An aspartate, an abrupt negative charge after three isoleucines, marks one strand of HypA, a nickel metallochaperone for hydrogenase maturation from Pseudomonadota. That strand and a neighbouring helix form the site for the nanobody followed here.

Target sequence: MHEAHLMKDFIHKIEQIAVQEKAKKVTSVRVWLGALTNMSSAHFMEHFMQSSVGTIAEGALVETVISTDFLDKNAQNIIIDSLEVDL

Starting nanobody: DVQLVESGGGLVNPGGSLRLSCAASGRNSRFLIRGWFRQAPGKEREFVVAINVLGNTDDAVSLEGRFTISRDNAKNTVYLQINSLRPEDTAVYYCASLRKYRYHPRLTPEEVDYWGQGTLVTVSS

The predicted pose of the binder on its target:
């Protein structure tokens, strides 16, 4: 439930960037996983692949960075660390 | 082709303010990070400030928050507000643009996709 909300917001932000810049597709995304999310790289990638079907992010290459800083202000969130698009 | 055109440079007194503009035009002139660098005579080009498409900014700590960036998407233009000008701020100011998105939009000169021609800011004594 918490993970589904995080994934929905994550994909929504990717779409915001893509729409604002009139991108044709998202080619890669690097995600920063907050320490309190308790997400593994494999878990995130499986969920992202399923949730991105039908969106501009479908098929994007995914790279994860996992934080161990439980005091980070974003420790309960996932953040788009970087994003590449085709315009 | 892409063109980045800076304007707004000039001669100002110490303690004054300036607002620089950088308009982007041409095919594929949308960028996910826009920013400013500067180069004083005899020095390397240095990072000043940048903004990403979601509005996050990053500035050089040494500039003490005197440099503020903003973006007008309708005009495809970014602005640099420079306050409390000092003689050491004398430099050619260059706008810079990058097609990749990053959460922290700080740029290095090597990764910049397009540069403007520069606009000179001179702070008198």
């Amino acid at each position: 439930m918490h993970e589904a909300h995080l994934m929905k917001d994550f994909i929504h932000k990717i779409e915001q960037i893509a729409v604002q810049e009139k991108a044709k597709k998202v080619t890669s995304v690097r995600v920063w996983l907050g320490a309190l999310t308790n997400m593994s790289s494999a878990h995130f990638m499986e969920h992202f692949m399923q949730s991105s079907v039908g969106t501009i992010a479908e098929g994007a290459l995914v790279e994860t960075v996992i934080s161990t800083d439980f005091l980070d202000k974003n420790a309960q969130n996932i953040i788009i660390d970087s994003l590449e698009v085709d315009l | 082709d892409v063109q980045l055109v800076e304007s707004g440079g000039g001669l100002v007194n110490p303690g004054g303010s300036l607002r620089l503009s950088c308009a982007a035009s041409g095919r594929n002139s949308r960028f996910l990070i826009r920013g400013w660098f500067r180069q004083a005579p005899g020095k390397e080009r240095e990072f000043v400030v940048a903004i990403n498409v979601l509005g996050n900014t990053d500035d050089a700590v040494s500039l003490e928050g005197r440099f503020t960036i903003s973006r007008d998407n309708a005009k495809n233009t970014v602005y640099l507000q420079i306050n409390s000008l000092r003689p050491e701020d004398t430099a050619v100011y260059y706008c810079a643009s990058l097609r990749k998105y990053r959460y922290h939009p700080r740029l290095t000169p090597e990764e910049v996709d397009y540069w403007g021609q520069g606009t000179l800011v001179t702070v008198s004594s």

Every structure and change in binding below is computed, and none is measured in a lab. Residues are numbered sequentially along each chain, not by an antibody scheme.

At the start, the nanobody's CDR3 loop runs along the strand. Its Tyr101 and Tyr103 form backbone hydrogen bonds with HypA's Leu83 and Asp81, and its Lys100 makes a salt bridge with HypA's Glu84. Leu32 in CDR1, with Val53 and Leu54 in CDR2, covers Ile17 on the target helix. Each step alters the template, meaning the best design so far, and only improvements are carried forward.

What does Arg30→Lys + Leu32→Val do in CDR1?

Prediction: Computed binding drops sharply, and the nanobody has no reliable placement. Arg30 only grazes HypA's Glu21, whereas Leu32 rests against both that residue and Ile17. The shorter valine may lose this cover, though the two replacements cannot be separated.

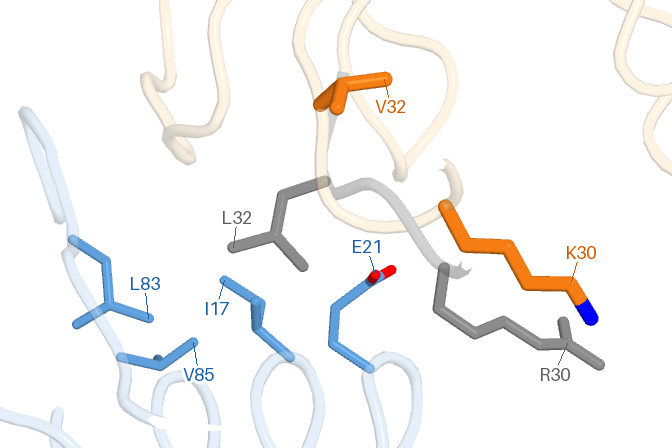
Arg30→Lys + Leu32→Val, with old side chains gray, new ones orange, and HypA's Ile17, Glu21, Leu83 and Val85 blue. In every panel, a dashed line is a polar contact in that particular model; the text counts only contacts that most of the models share.

How does Arg30→Tyr + Leu32→Arg compare?

Prediction: It ranks far worse, with no trustworthy pose. Arginine would bring a charge to where leucine meets the target's hydrophobic Ile17, a plausible mismatch.

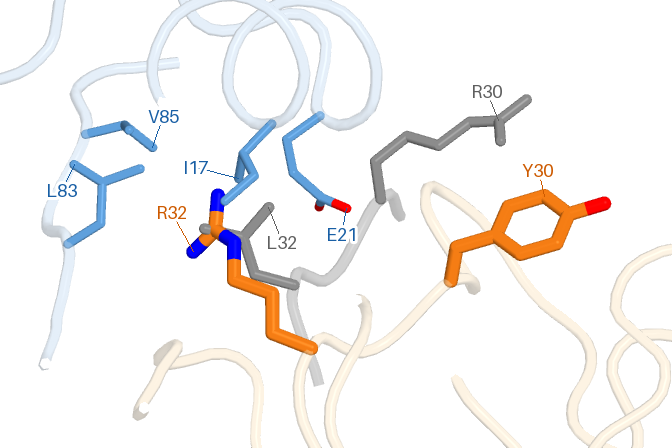
Arg30→Tyr + Leu32→Arg beside HypA's Ile17, Glu21, Leu83 and Val85.

What about Arg30→Pro alone?

Prediction: This is a far better predicted binder and becomes the template. Where arginine brushed HypA's Glu21, proline nestles against Glu21, Val85 and Leu87. Elsewhere, the binder's Phe31 gains a backbone hydrogen bond to target Glu21, Leu32 reaches target Val85, and Leu54 meets target Lys13. Proline's rigid ring may hold CDR1 in a shape that spans helix and strand.

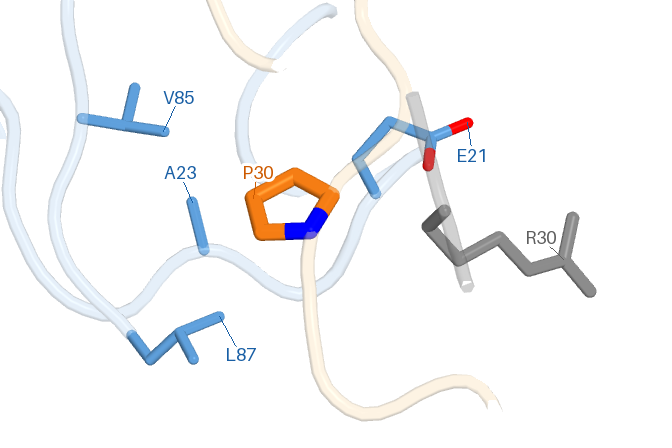
Arg30→Pro with HypA's Glu21, Ala23, Val85 and Leu87.

What follows from Arg27→Tyr + Asn28→Val + Val53→Arg?

Prediction: The step is expected to reduce affinity greatly, and no dependable pose emerges. It removes Arg27's salt bridge with HypA's Glu21 and puts a long, charged side chain where Val53 meets the target's Ile17 and Glu21. Either could matter more than Asn28's faint touch on target Leu87.

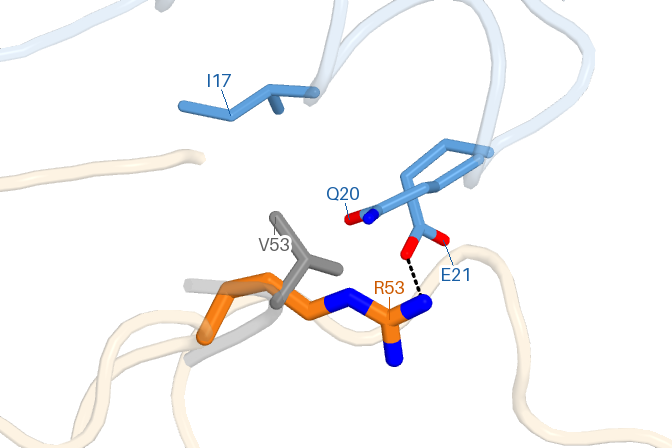
Val53→Arg near HypA's Ile17, Gln20 and Glu21.

How does Pro30→Asn + Arg99→Tyr fare?

Prediction: It ranks far worse. Asn30 only skims HypA's Gln20, Glu21 and Lys22, and Tyr99 finds no steady partner where arginine grazed target Val85. Val53 gains contact with target Gln20, but in this template that apparently cannot make up for proline's snug fit.

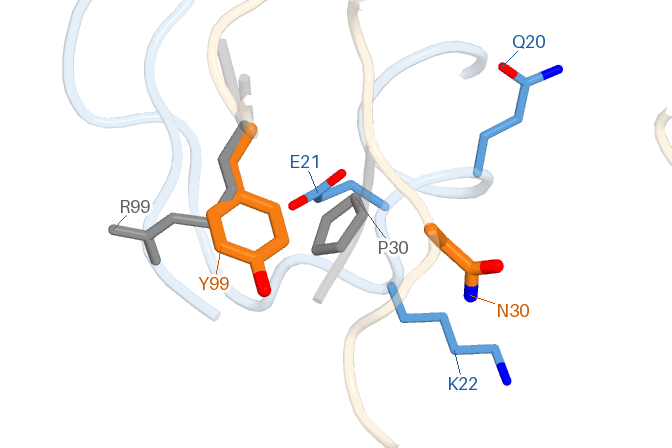
An overlay of Pro30→Asn + Arg99→Tyr with HypA's Gln20, Glu21 and Lys22.

What happens with Asn28→Phe?

Prediction: Computed binding goes down. Asparagine lightly touches HypA's Leu87, while phenylalanine makes no lasting target contact, so its added hydrophobic surface seems to go unused.

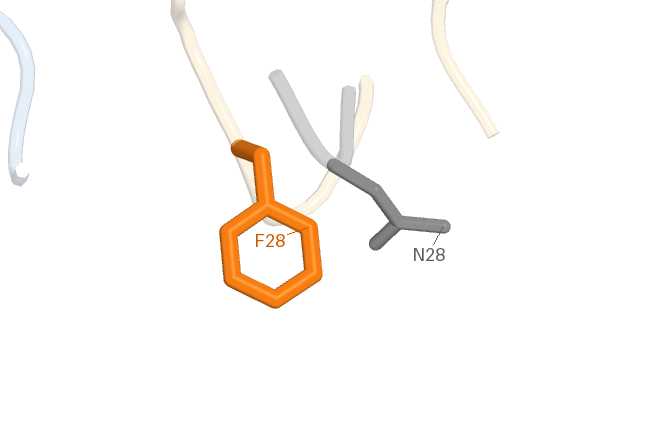
Asn28→Phe, with no target residue close enough to draw.

Where does Pro30→Asn + Leu32→Ala + Tyr103→Arg lead?

Prediction: Computed binding goes up, and all three replacements enter the template. Arg103 keeps tyrosine's contacts with HypA's Ile79 and Asp81, backbone hydrogen bond included, and adds a salt bridge to Asp81. Asn30 now lies against the target's Glu21 and Lys22, while the small Ala32 keeps Glu21 but gives up Ile17 and Val85.

The neighbours adjust too. Asn28 and Arg99 settle on HypA's Leu87, Val53 trades target Glu21 for Gln20, and Phe31 loses its hydrogen bond. The new charge pair is an attractive explanation, but this step does not isolate it.

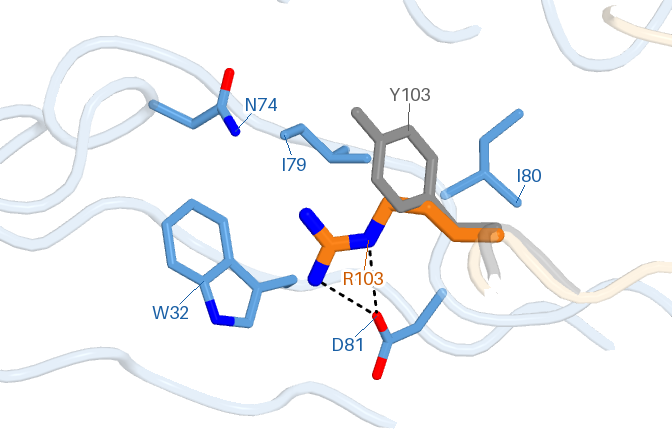
Tyr103→Arg among HypA's Trp32, Asn74, Ile79, Ile80 and Asp81.

What is the effect of Phe31→Leu + Ala32→Asp + Arg103→Ile?

Prediction: The result is a much poorer predicted binder, with no settled pose. Isoleucine cannot form the salt bridge to HypA's Asp81, and Asp32 would face the like-charged target Glu21, which Phe31 only brushes. Both charge changes may contribute.

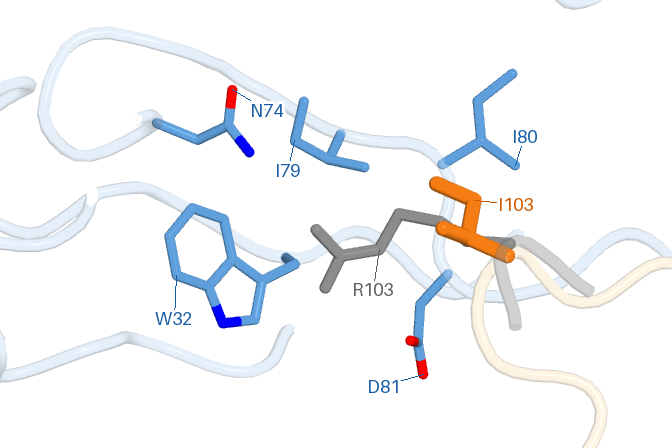
Arg103→Ile with HypA's Trp32, Asn74, Ile79, Ile80 and Asp81.

And Asn28→Glu + Val53→Leu + Arg103→Gln?

Prediction: This variant ranks far worse and cannot be placed reliably. Glutamine is polar but lacks the charge that complements HypA's Asp81. The other replacements may also disturb Asn28's fit on target Leu87 and Val53's against the helix.

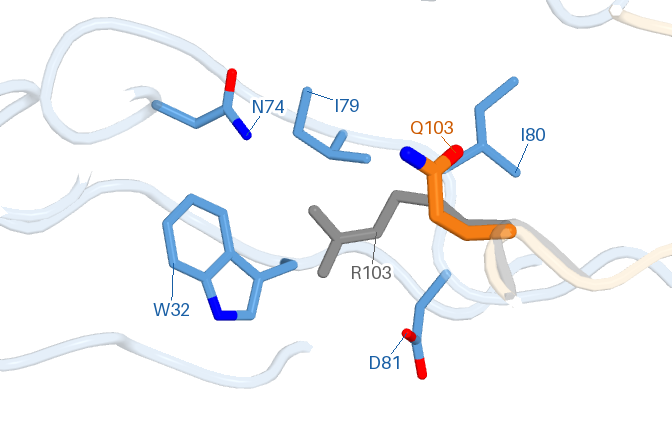
Arg103→Gln near HypA's Trp32, Asn74, Ile79, Ile80 and Asp81.

What does Arg99→Tyr + Arg102→Tyr do in CDR3?

Prediction: The pair is expected to enhance affinity and joins the template. Tyr99 keeps arginine's contact with HypA's Leu87, and Tyr102 sits against target Ser82, where arginine only grazed Asp81 and Ser82. Flat rings may offer steadier packing than flexible arginines. Tyr99 and Asn30 ranked far worse together in an earlier template, so their value appears to depend on their surroundings.

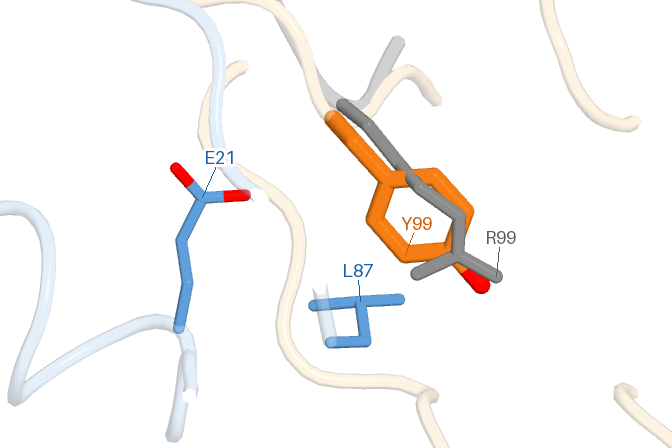
Arg99→Tyr beside HypA's Glu21 and Leu87.

What comes of Asn28→Trp + Ala32→His + Lys100→Val?

Prediction: Computed binding falls steeply, leaving no credible pose. Valine forfeits Lys100's salt bridge with HypA's Glu84, and the bulkier residues at 28 and 32 may crowd the target's Leu87 and Glu21.

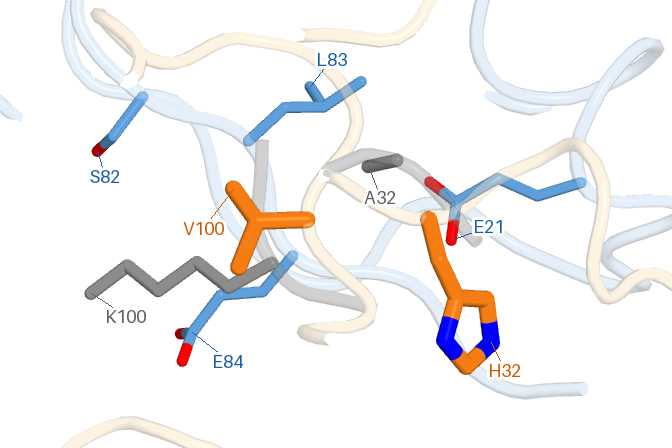
Lys100→Val + Ala32→His in an overlay with HypA's Glu21, Ser82, Leu83 and Glu84.

How does the template respond to Asn30→Asp?

Prediction: The variant ranks far worse, and its placement is uncertain. Asn30 touches HypA's Glu21 and Lys22. Aspartate has nearly the same shape, so charge is the likely cause, with repulsion from the glutamate perhaps outweighing attraction to the lysine.

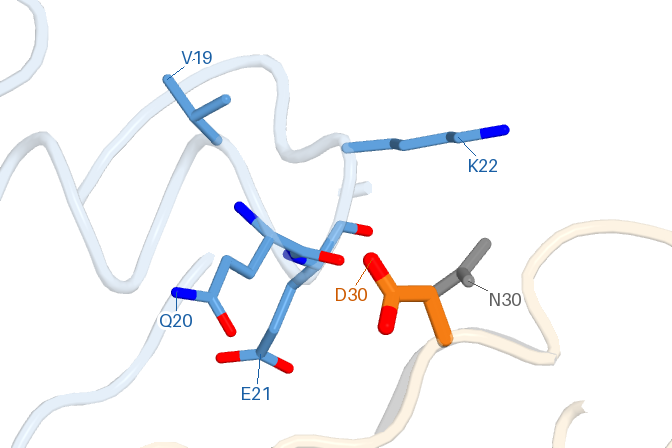
An overlay of Asn30→Asp with HypA's Val19, Gln20, Glu21 and Lys22.

What does Val53→Tyr do in CDR2?

Prediction: It makes a much poorer predicted binder. Tyrosine still meets HypA's Ile17 and Gln20, but the nanobody shifts, so Asn30 loses target Lys22 and Ala32 loses target Glu21. The ring seems too large to fit without displacing CDR1.

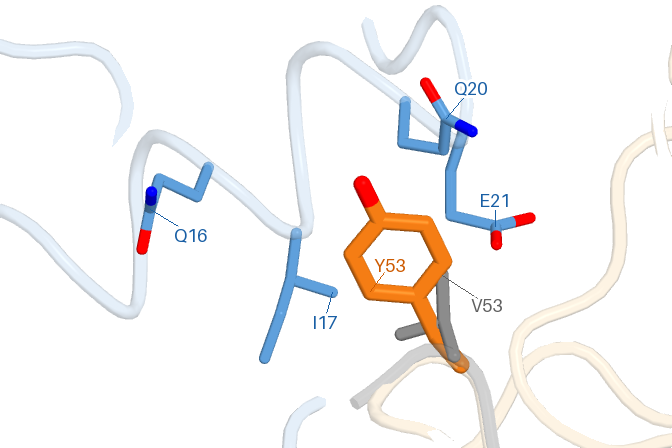
Val53→Tyr beside HypA's Gln16, Ile17, Gln20 and Glu21.

What about Arg103→Pro?

Prediction: A large loss of affinity is expected. Proline has neither a positive charge nor a backbone NH to donate, which may explain why arginine's hold on HypA's Ile79 and Asp81 disappears. The pose moves, and Tyr101 loses contact with target Ser82.

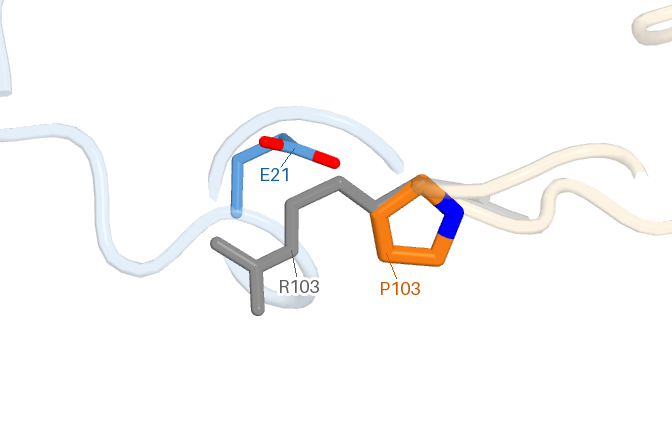
Arg103→Pro in an overlay with HypA's Glu21.

How does Ala32→Leu + Arg103→Phe turn out?

Prediction: It ranks far worse, with no convincing pose. Phenylalanine gives up the salt bridge to HypA's Asp81, and leucine adds bulk by target Glu21. Earlier templates accommodate Leu32 alongside an aromatic residue at 103, however, so the contacts do not fully explain the drop.

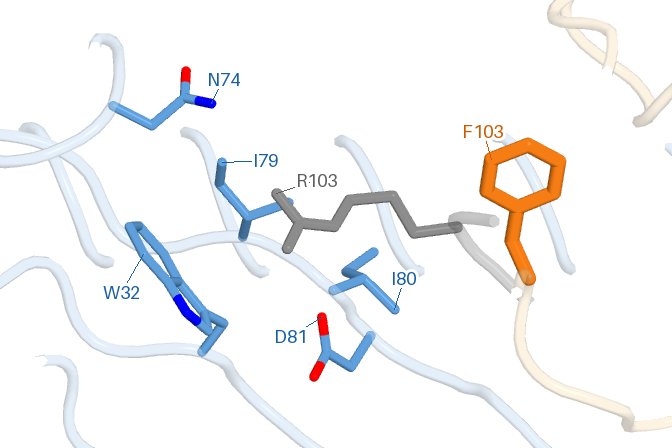
An overlay of Arg103→Phe with HypA's Trp32, Asn74, Ile79, Ile80 and Asp81.

And Arg103→Lys?

Prediction: Computed binding goes down sharply, and no reliable pose remains. Lysine keeps the positive charge, so charge alone seems insufficient. Arginine's longer reach and flat guanidinium group may be what suits HypA's Ile79 and Asp81.

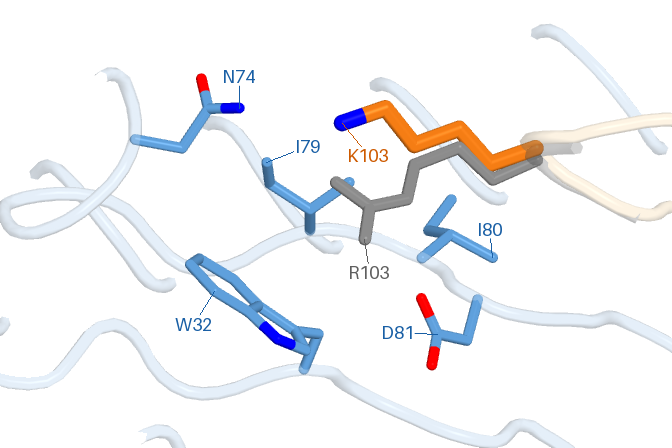
Arg103→Lys in an overlay with HypA's Trp32, Asn74, Ile79, Ile80 and Asp81.

What happens with Ala32→Lys + Tyr101→His?

Prediction: This is a far poorer predicted binder, and it sits differently. Tyr101 contacts HypA's Ile17, Ile80, Ser82 and Leu83, whereas histidine holds nothing steadily. Lys32 leaves target Glu21, hydrogen-bonds to the backbone of target Leu83, and approaches the like charge of HypA's Arg30. Losing the ring that links helix and strand probably contributes.

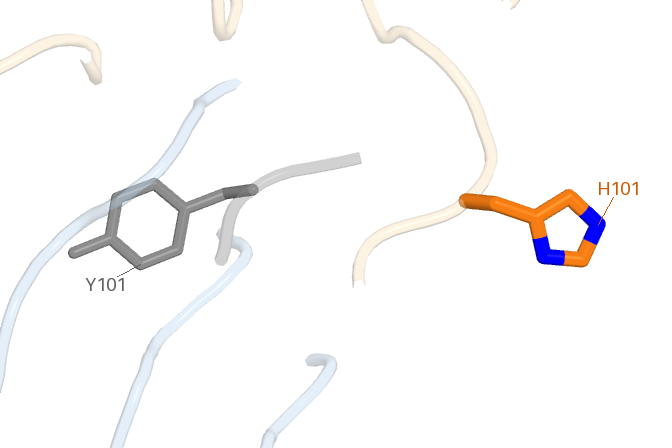
An overlay of Tyr101→His, with no target residue close enough to draw.

Where does Asn30→Gln + Ala32→Arg lead?

Prediction: The pair is expected to reduce affinity greatly, and the pose changes. Gln30 retains HypA's Glu21 but not Lys22. Arg32 reaches the target's Leu83 backbone and forms a salt bridge with Glu84, yet lies near HypA's positive Arg30. The new bonds apparently do not repay the rearrangement.

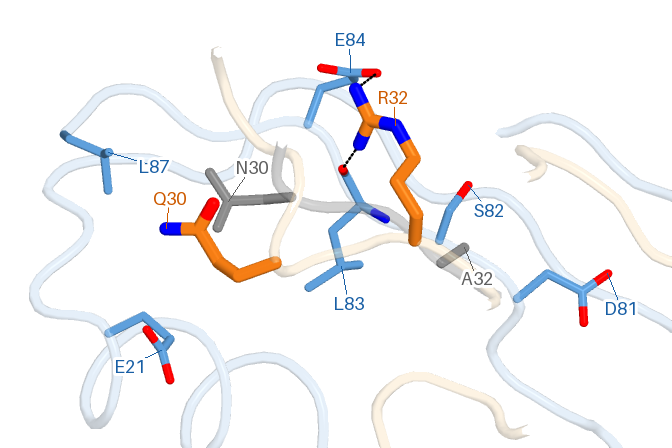
Asn30→Gln + Ala32→Arg in an overlay with HypA's Glu21, Asp81, Ser82, Leu83, Glu84 and Leu87.

How does Asn30→Tyr + Tyr99→Gln + Tyr102→His fare?

Prediction: It ranks far worse. Tyr30 keeps only HypA's Glu21, Gln99 lets go of target Leu87, and His102 stays on target Ser82. Phe31 gains a hold on the target's Glu21 and Val85, but Ala32 and Val53 lose their helix contacts, which looks like a poor trade.

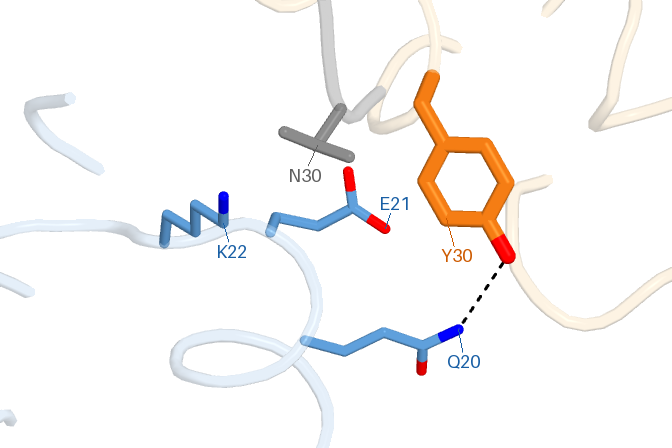
Asn30→Tyr beside HypA's Gln20, Glu21 and Lys22.

The best design overall carries Arg30→Asn + Leu32→Ala + Arg99→Tyr + Arg102→Tyr + Tyr103→Arg. It is a far better predicted binder than the start, and its interface is modelled with confidence.

Final sequence: DVQLVESGGGLVNPGGSLRLSCAASGRNSNFAIRGWFRQAPGKEREFVVAINVLGNTDDAVSLEGRFTISRDNAKNTVYLQINSLRPEDTAVYYCASLYKYYRHPRLTPEEVDYWGQGTLVTVSS

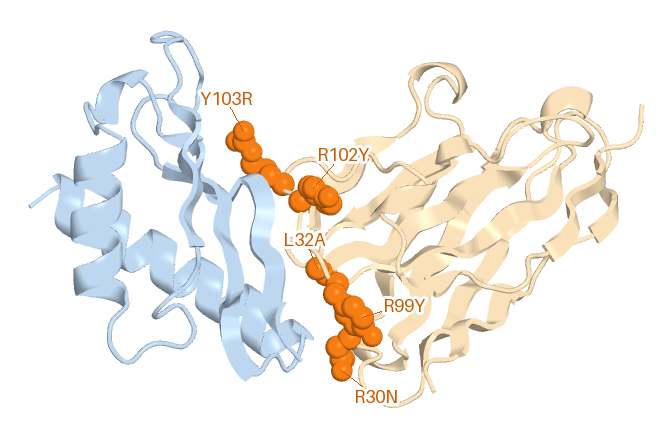
The final complex, with HypA pale blue, the nanobody pale orange, and side chains that differ from the start as orange spheres.

For this target, the predictions favor a CDR3 that pairs backbone to backbone with the strand and matches its acids: Lys100 for HypA's Glu84, and specifically arginine at 103 for HypA's Asp81. Between them, Tyr101 spans helix and strand, while tyrosines at 99 and 102, favored as a pair, cover the target's Leu87 and Ser82.

Along the helix, they favor compact, uncharged side chains: Asn30 and Ala32 by HypA's Glu21, and hydrophobic Val53 and Leu54 over its Ile17. Proline also suits position 30 in the starting context. They point away from a negative charge at 30, a bulky residue at 53, and lysine or proline at 103. Less certainly, since these replacements never come alone, they also argue against a charge at 32 and against giving up Lys100 or Tyr101.